The target is a bacterial carrier domain-containing protein.

Target sequence: MRKLTIEHLNQIIHECMGEPNIVTEDGLDNTFPELGCDSLAILQVEARLTQDFGVPIQELMFQKMTPRLALAYVNDNAANNDYIHMGV

Starting nanobody, numbered sequentially along the chain like the target: QVQLVESGGGLVQAGDSLRVSCAGSGFTFRFYAMGWFRQAPGKEREFVASIIARSYINYADSVRGRFTISRDNAESMMYLQMNSLKPEDTAVYYCAAGEILGGDYPDPSNYEYWGQGTQVTVSS

Co-folded model of the target and the binder:
Amino acid sequence: MRKLTIEHLNQIIHECMGEPNIVTEDGLDNTFPELGCDSLAILQVEARLTQDFGVPIQELMFQKMTPRLALAYVNDNAANNDYIHMGV
Amino acid sequence: QVQLVESGGGLVQAGDSLRVSCAGSGFTFRFYAMGWFRQAPGKEREFVASIIARSYINYADSVRGRFTISRDNAESMMYLQMNSLKPEDTAVYYCAAGEILGGDYPDPSNYEYWGQGTQVTVSS
Repeated sequence: MRKLTIEHLNQIIHECMGEPNIVTEDGLDNTFPELGCDSLAILQVEARLTQDFGVPIQELMFQKMTPRLALAYVNDNAANNDYIHMGV
Repeated sequence: QVQLVESGGGLVQAGDSLRVSCAGSGFTFRFYAMGWFRQAPGKEREFVASIIARSYINYADSVRGRFTISRDNAESMMYLQMNSLKPEDTAVYYCAAGEILGGDYPDPSNYEYWGQGTQVTVSS
């Protein structure tokens, strides 16, 4: 069973915008824009999470999310694995 | 059509436990924040609990430690286990659903869909 971790999330963000360790324990309740993610980075992180975990996270949704919410949502829905349909 | 249907309300004595349920249909249940609200006669509807994911849950201070919210995304069900019930818990309990982006889950304006409610009466 694949789980999204803070470390994995930071790796994705680093690959998308070049900034390491954006998400910290102290910042789990700040939104991604508050942590410094711009709109392009947010789209790229969303696309990677959708690809890797099969969970649809719309860009508008992710802009209002915190890392704590994203971790909980992705891991809850990845365990279900019902979202992905062939050919979509 | 989106539908939320509450069940499990009833009359109980103070100190008893009761579980109310909410069945969702017409939408992809796992993509929605789910919440319980309650309204006593002559009072404003008040927040009870919300659940976005199994590990992302909020409670009103008045119910924390006594009430437990849960959800079963496979069955499109949400539950509220109410322990140590008090007469003050007497109300119509409403199930609500809103998009996960709301951010302020105690705020009823962030919930788009509402059930018809189930009555819970706690006698002293």

Every structure and binding effect described here is a computational prediction, and none has been measured in the laboratory.

The L101P mutant, set against the starting design, is predicted to be an equivalent binder. Proline restricts the backbone of the binder's CDR3, but neither version settles convincingly on the target. The starting design remains the incumbent, our best so far.

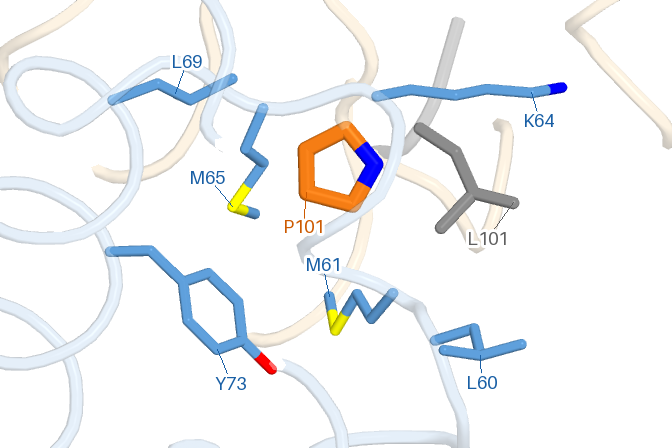
L101P near the target's Met61, Lys64 and Met65, with the old side chain gray, the new one orange and target residues blue. These views use one predicted model apiece and draw its polar contacts as dashes; the description keeps to bonds found in a majority of the models.

With Y56K, the binder appears in the prediction to bind less tightly. An aromatic ring in CDR2 becomes a flexible, positively charged chain, though without a reliable pose we cannot say what it meets.

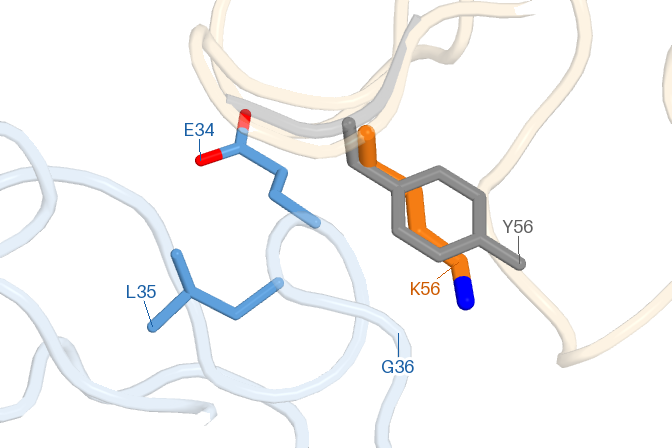
Y56K with the target's Glu34, Leu35 and Gly36, the old binder overlaid on the new pose.

As a result of Y56M, predicted affinity decreases. Methionine is uncharged, so charge cannot explain both losses at this position. The ring itself may matter, but the pose is still uncertain.

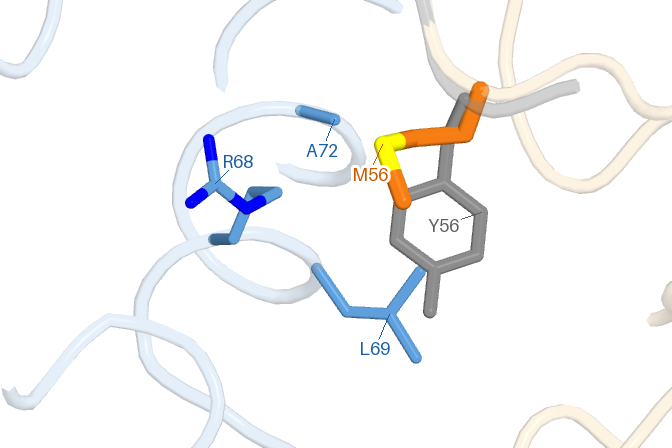
Y56M with the target's Arg68, Leu69 and Ala72.

The R30K+F31L+I100T mutant is one to drop, as it is predicted to bind worse. CDR1 loses an aromatic ring and CDR3 becomes more polar, and we have no dependable contacts to separate the effects.

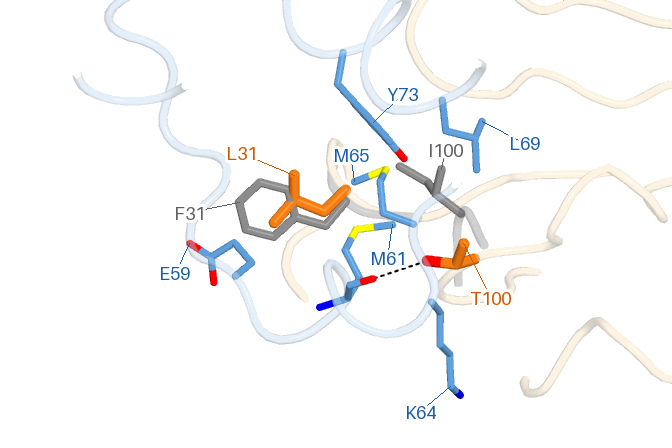
F31L and I100T with the target's Met61, Lys64 and Tyr73, the old binder overlaid on the new pose.

Swap in R30Y+F31Y+Y56L and the binder is expected to bind much like the incumbent. Putting tyrosines in CDR1 while removing one from CDR2 leaves the placement unresolved, so we keep the starting design.

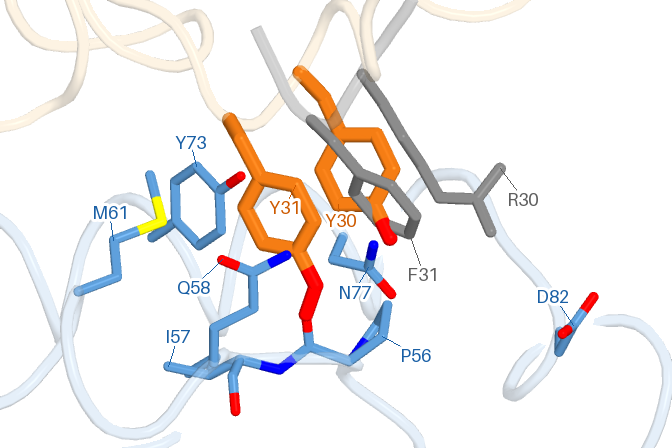
F31Y and R30Y with the target's Pro56, Tyr73 and Asn77.

Following R54Y+S55A, the complex shows impaired binding in the model. CDR2 gives up a positive charge and a small polar side chain. Either could matter, and there is no trustworthy pose to tell us which.

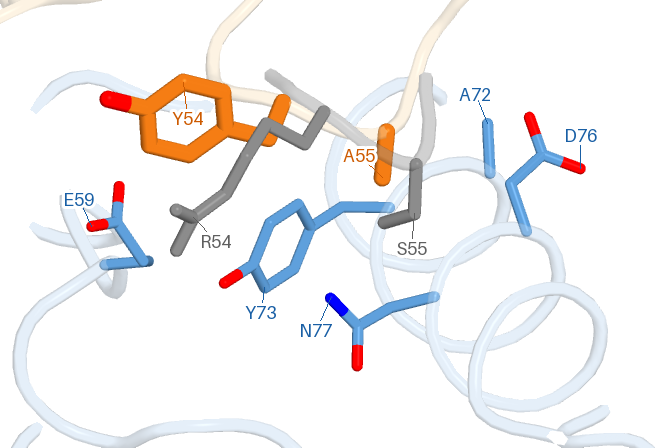
R54Y and S55A with the target's Ala72, Asp76 and Asn77, the old binder overlaid on the new pose.

The A53M mutant, compared with the incumbent, is a weaker binder by prediction. This spot in CDR2 may have little room for a long side chain, although no reliable contacts support that guess.

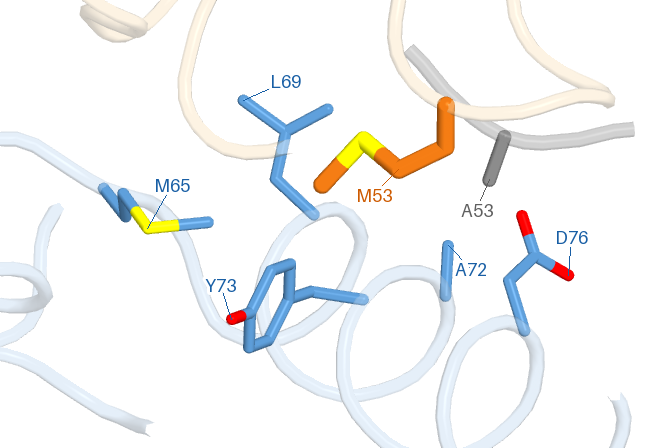
A53M with the target's Leu69, Ala72 and Asp76.

With R30K+F31N+L101I, the modelled binder appears to hold the target less tightly. Like the earlier mutant containing R30K, it also removes the ring at binder position 31. Those two mutations remain confounded, and the pose is again unsettled.

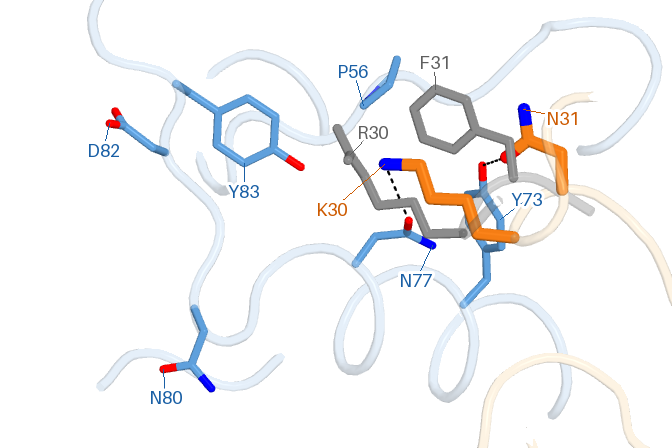
F31N and R30K with the target's Pro56, Asn77 and Asn80.

As a result of F31Y+L101P+G103V, predicted affinity increases sharply, and we have a new incumbent. An uncertain placement gives way to a defined interface. The binder's Tyr31 rests against the target's Pro56, in a loop, and Asn77, in a helix. In CDR3, Pro101 grazes the target's Lys64, and Val103 hydrogen-bonds to that lysine, backbone to backbone.

That bond uses no side chain, so valine and proline may help by holding the loop in a suitable shape. F31Y and L101P have each appeared before without a gain, but G103V is never tested alone, so the credit belongs to the combination.

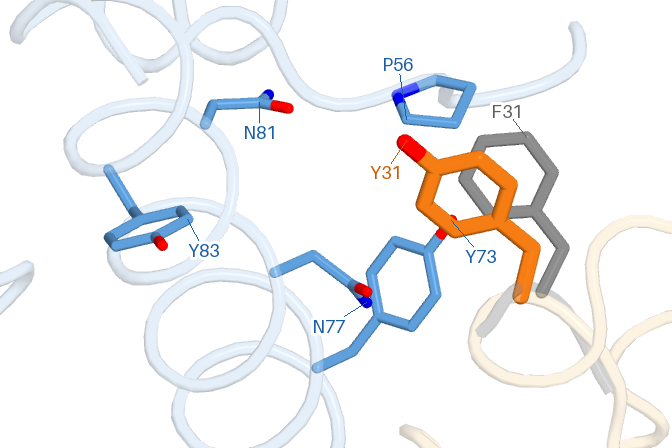
F31Y with the target's Pro56, Tyr73 and Asn77.

The S55N mutant is set aside, with worse predicted binding. The binder's Ser55 only brushes the target's Ala72, and asparagine finds no lasting contact. The pose shifts: binder residues Arg30, Tyr31 and Ala53 gain packing on the target's Pro56, Gln58 and Ala72, respectively, while Tyr31 leaves Asn77. The target's Lys64 loses both its backbone bond to Val103 and its salt bridge to the binder's Asp104. The new packing apparently cannot make up for those anchors.

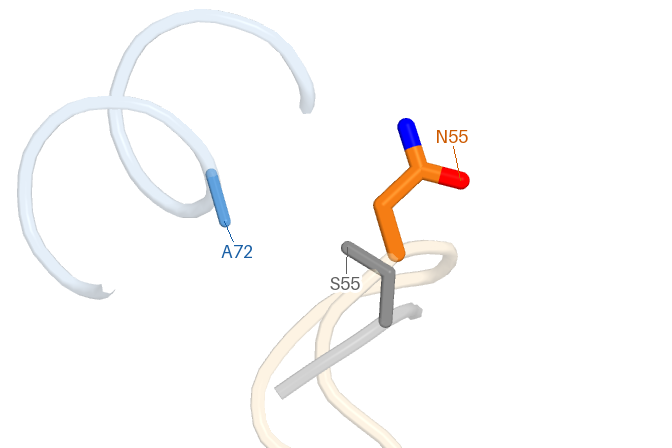
S55N with the target's Ala72.

Swap in G102S and we end up with a stronger predicted binder, which becomes the incumbent. In CDR3, Gly102 merely skims the target's Lys64, Met65 and Leu69, whereas serine packs against Lys64. Its neighbors settle too, with Ile100 meeting the target's Gln58 and Val103 meeting Met65. This mutation stands alone, so it earns the credit, plausibly by adding a little surface and reducing the loop's flexibility.

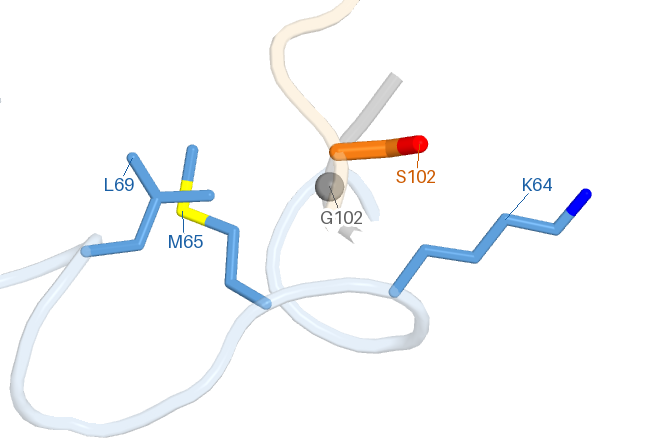
G102S with the target's Lys64, Met65 and Leu69.

Following S55T+S109D, the computed complex shows improved binding, and we carry both mutations forward. In the previous incumbent, Ser55 hydrogen-bonds to the target's Asp76; threonine gives that up and only brushes Ala72. Binder position 109, in CDR3, has no stable target contact as serine or aspartate. Val103 does gain packing on the target's Thr31, but the contacts do not really explain the improvement or say which mutation supplies it.

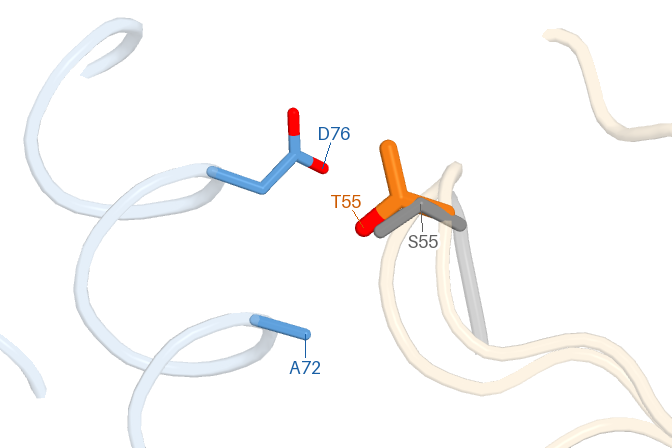
S55T with the target's Ala72 and Asp76.

The Y31F+E99V+S102G mutant, set against this incumbent, is predicted to be a far weaker binder. Phe31 keeps the packing on the target's Pro56 and Asn77 and adds a backbone hydrogen bond to Tyr73. In CDR3, Val99 packs on the target's Gln58, which glutamate hardly reached.

But Gly102 loosens its hold on Lys64, Ile100 trades Gln58 for Tyr73, and Pro101 comes off the target's Met61 and Met65. Asp104 packs more closely on Lys64, evidently without compensating. Losing the proline's hydrophobic seat is a plausible cost, though no single mutation is isolated.

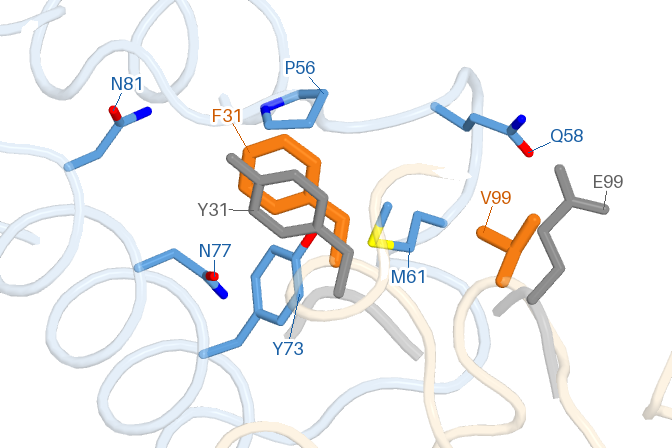
Y31F and E99V with the target's Pro56, Gln58 and Asn77.

With Y31F+I100V+S102G, the binder appears, in the model, to bind much less tightly. Phe31 retains the tyrosine's packing, and Gly102 again makes only glancing contact. Val100 moves from the target's Gln58 onto Met61, Met65 and Tyr73, while Pro101 loses both methionines. The binder's Glu99 and Asp104 gain packing on Gln58 and Lys64, but its Arg30 leaves the target's Asn80.

These two mutants share Y31F and S102G, and both unseat the proline. Given the earlier gain from G102S alone, I suspect the glycine, although the missing tyrosine hydroxyl could also contribute.

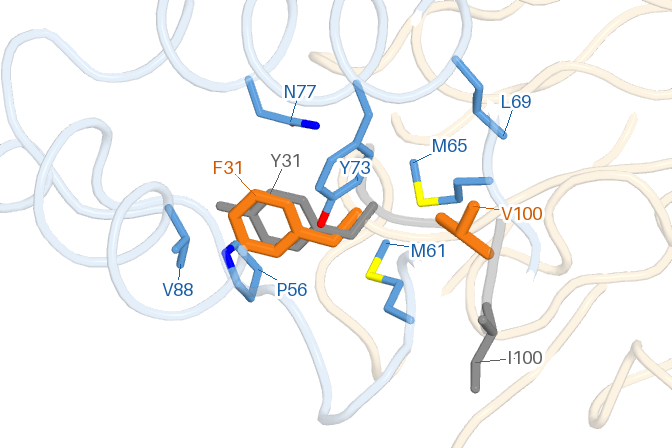
Y31F and I100V with the target's Pro56, Met61, Met65 and Tyr73.

As a result of Y31W+T55E+P101F, computed affinity falls steeply. Trp31 keeps the target's Pro56 and Asn77 and also reaches Val55, while Glu55 loses threonine's light touch on Ala72. Where Pro101 nestles against the target's Met61, Met65 and Tyr73, phenylalanine only grazes Met61, Lys64 and Met65.

The pose shifts, and although the binder's Ala53 gains Ala72, Ile100 leaves Gln58, and the target's Lys64 loses its packing with Val103 and its salt bridge with Asp104. All three replacements are larger, which suggests that fit matters more here than bulk.

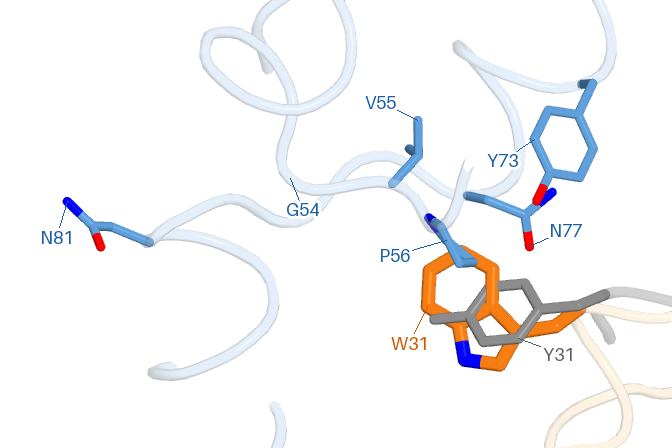
Y31W with the target's Val55, Pro56 and Asn77.

The R30K+Y56L mutant is another to discard, with much worse predicted binding. The binder's Arg30 packs on the target's Asn80, whereas lysine only skims Asn77 and Asn80. The binder's Tyr56 lies against the target's helical Arg68 and Leu69; leucine keeps Leu69 and picks up Ala72, but loses the arginine.

Flat rings suit arginine side chains, so that loss may count, though Y56L was part of a neutral mutant before the pose was defined. Farther away, Val103 gains the target's Thr66 but stops packing on Lys64, and the Asp104 salt bridge breaks.

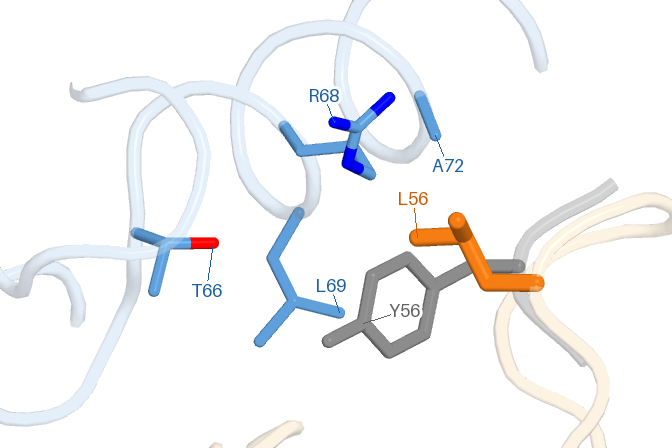
Y56L with the target's Arg68, Leu69 and Ala72.

Swap in R30N+R54N+E99L and the binder ends up far weaker by prediction. Asn30 exchanges packing on the target's Asn80 for a hydrogen bond to Asn77. The binder's Arg54 engages the target's Asp76 through packing, a backbone hydrogen bond and a salt bridge. Asparagine still packs and hydrogen-bonds there, but cannot pair charges.

Leu99 only brushes the target's Gln58 and Met61, while Ile100 and Val103 lose Gln58 and Met65, respectively. The missing salt bridge is a likely contributor, but we cannot separate it from the rest.

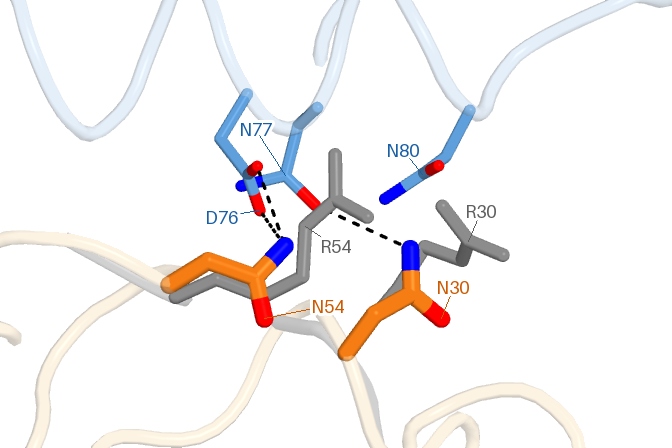
R30N and R54N with the target's Asp76, Asn77 and Asn80.

The best design overall therefore carries F31Y+S55T+L101P+G102S+G103V+S109D, with a confidently modelled interface and far better predicted binding than the start.

Final sequence: QVQLVESGGGLVQAGDSLRVSCAGSGFTFRYYAMGWFRQAPGKEREFVASIIARTYINYADSVRGRFTISRDNAESMMYLQMNSLKPEDTAVYYCAAGEIPSVDYPDPDNYEYWGQGTQVTVSS

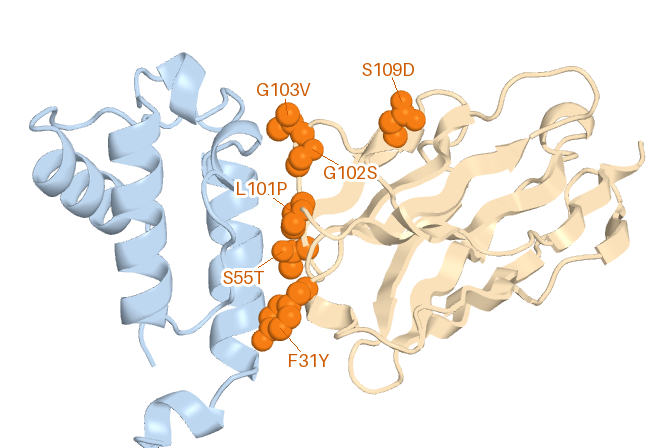
The whole final complex, with the target pale blue, the binder pale orange and side chains that differ from the start as orange spheres.

So what does this target want? The predictions favor a compact, restrained CDR3, with Ile100 against the target's Gln58 and Pro101 on the hydrophobic patch of Met61, Met65 and Tyr73. The binder should then surround the target's Lys64 with a small serine at 102, a valine at 103 that packs and offers its backbone, and a negative charge at 104.

In CDR2, they favor a positive Arg54 facing the target's Asp76, an aromatic Tyr56 over Arg68 and Leu69, Ile52 on Leu69, and small side chains at binder positions 53 and 55. In CDR1, they favor Tyr31 against the target's Pro56 and Asn77, with Arg30 reaching Asn80. Many of these preferences come from combined mutations, so we should hold them loosely.

They disfavor glycine at binder position 102, asparagine at 55, and combinations that add bulk or remove the two arginines. Above all, be wary of new contacts that come at the expense of the target's Lys64 or its two methionines, because those trades repeatedly accompany weaker predicted binding.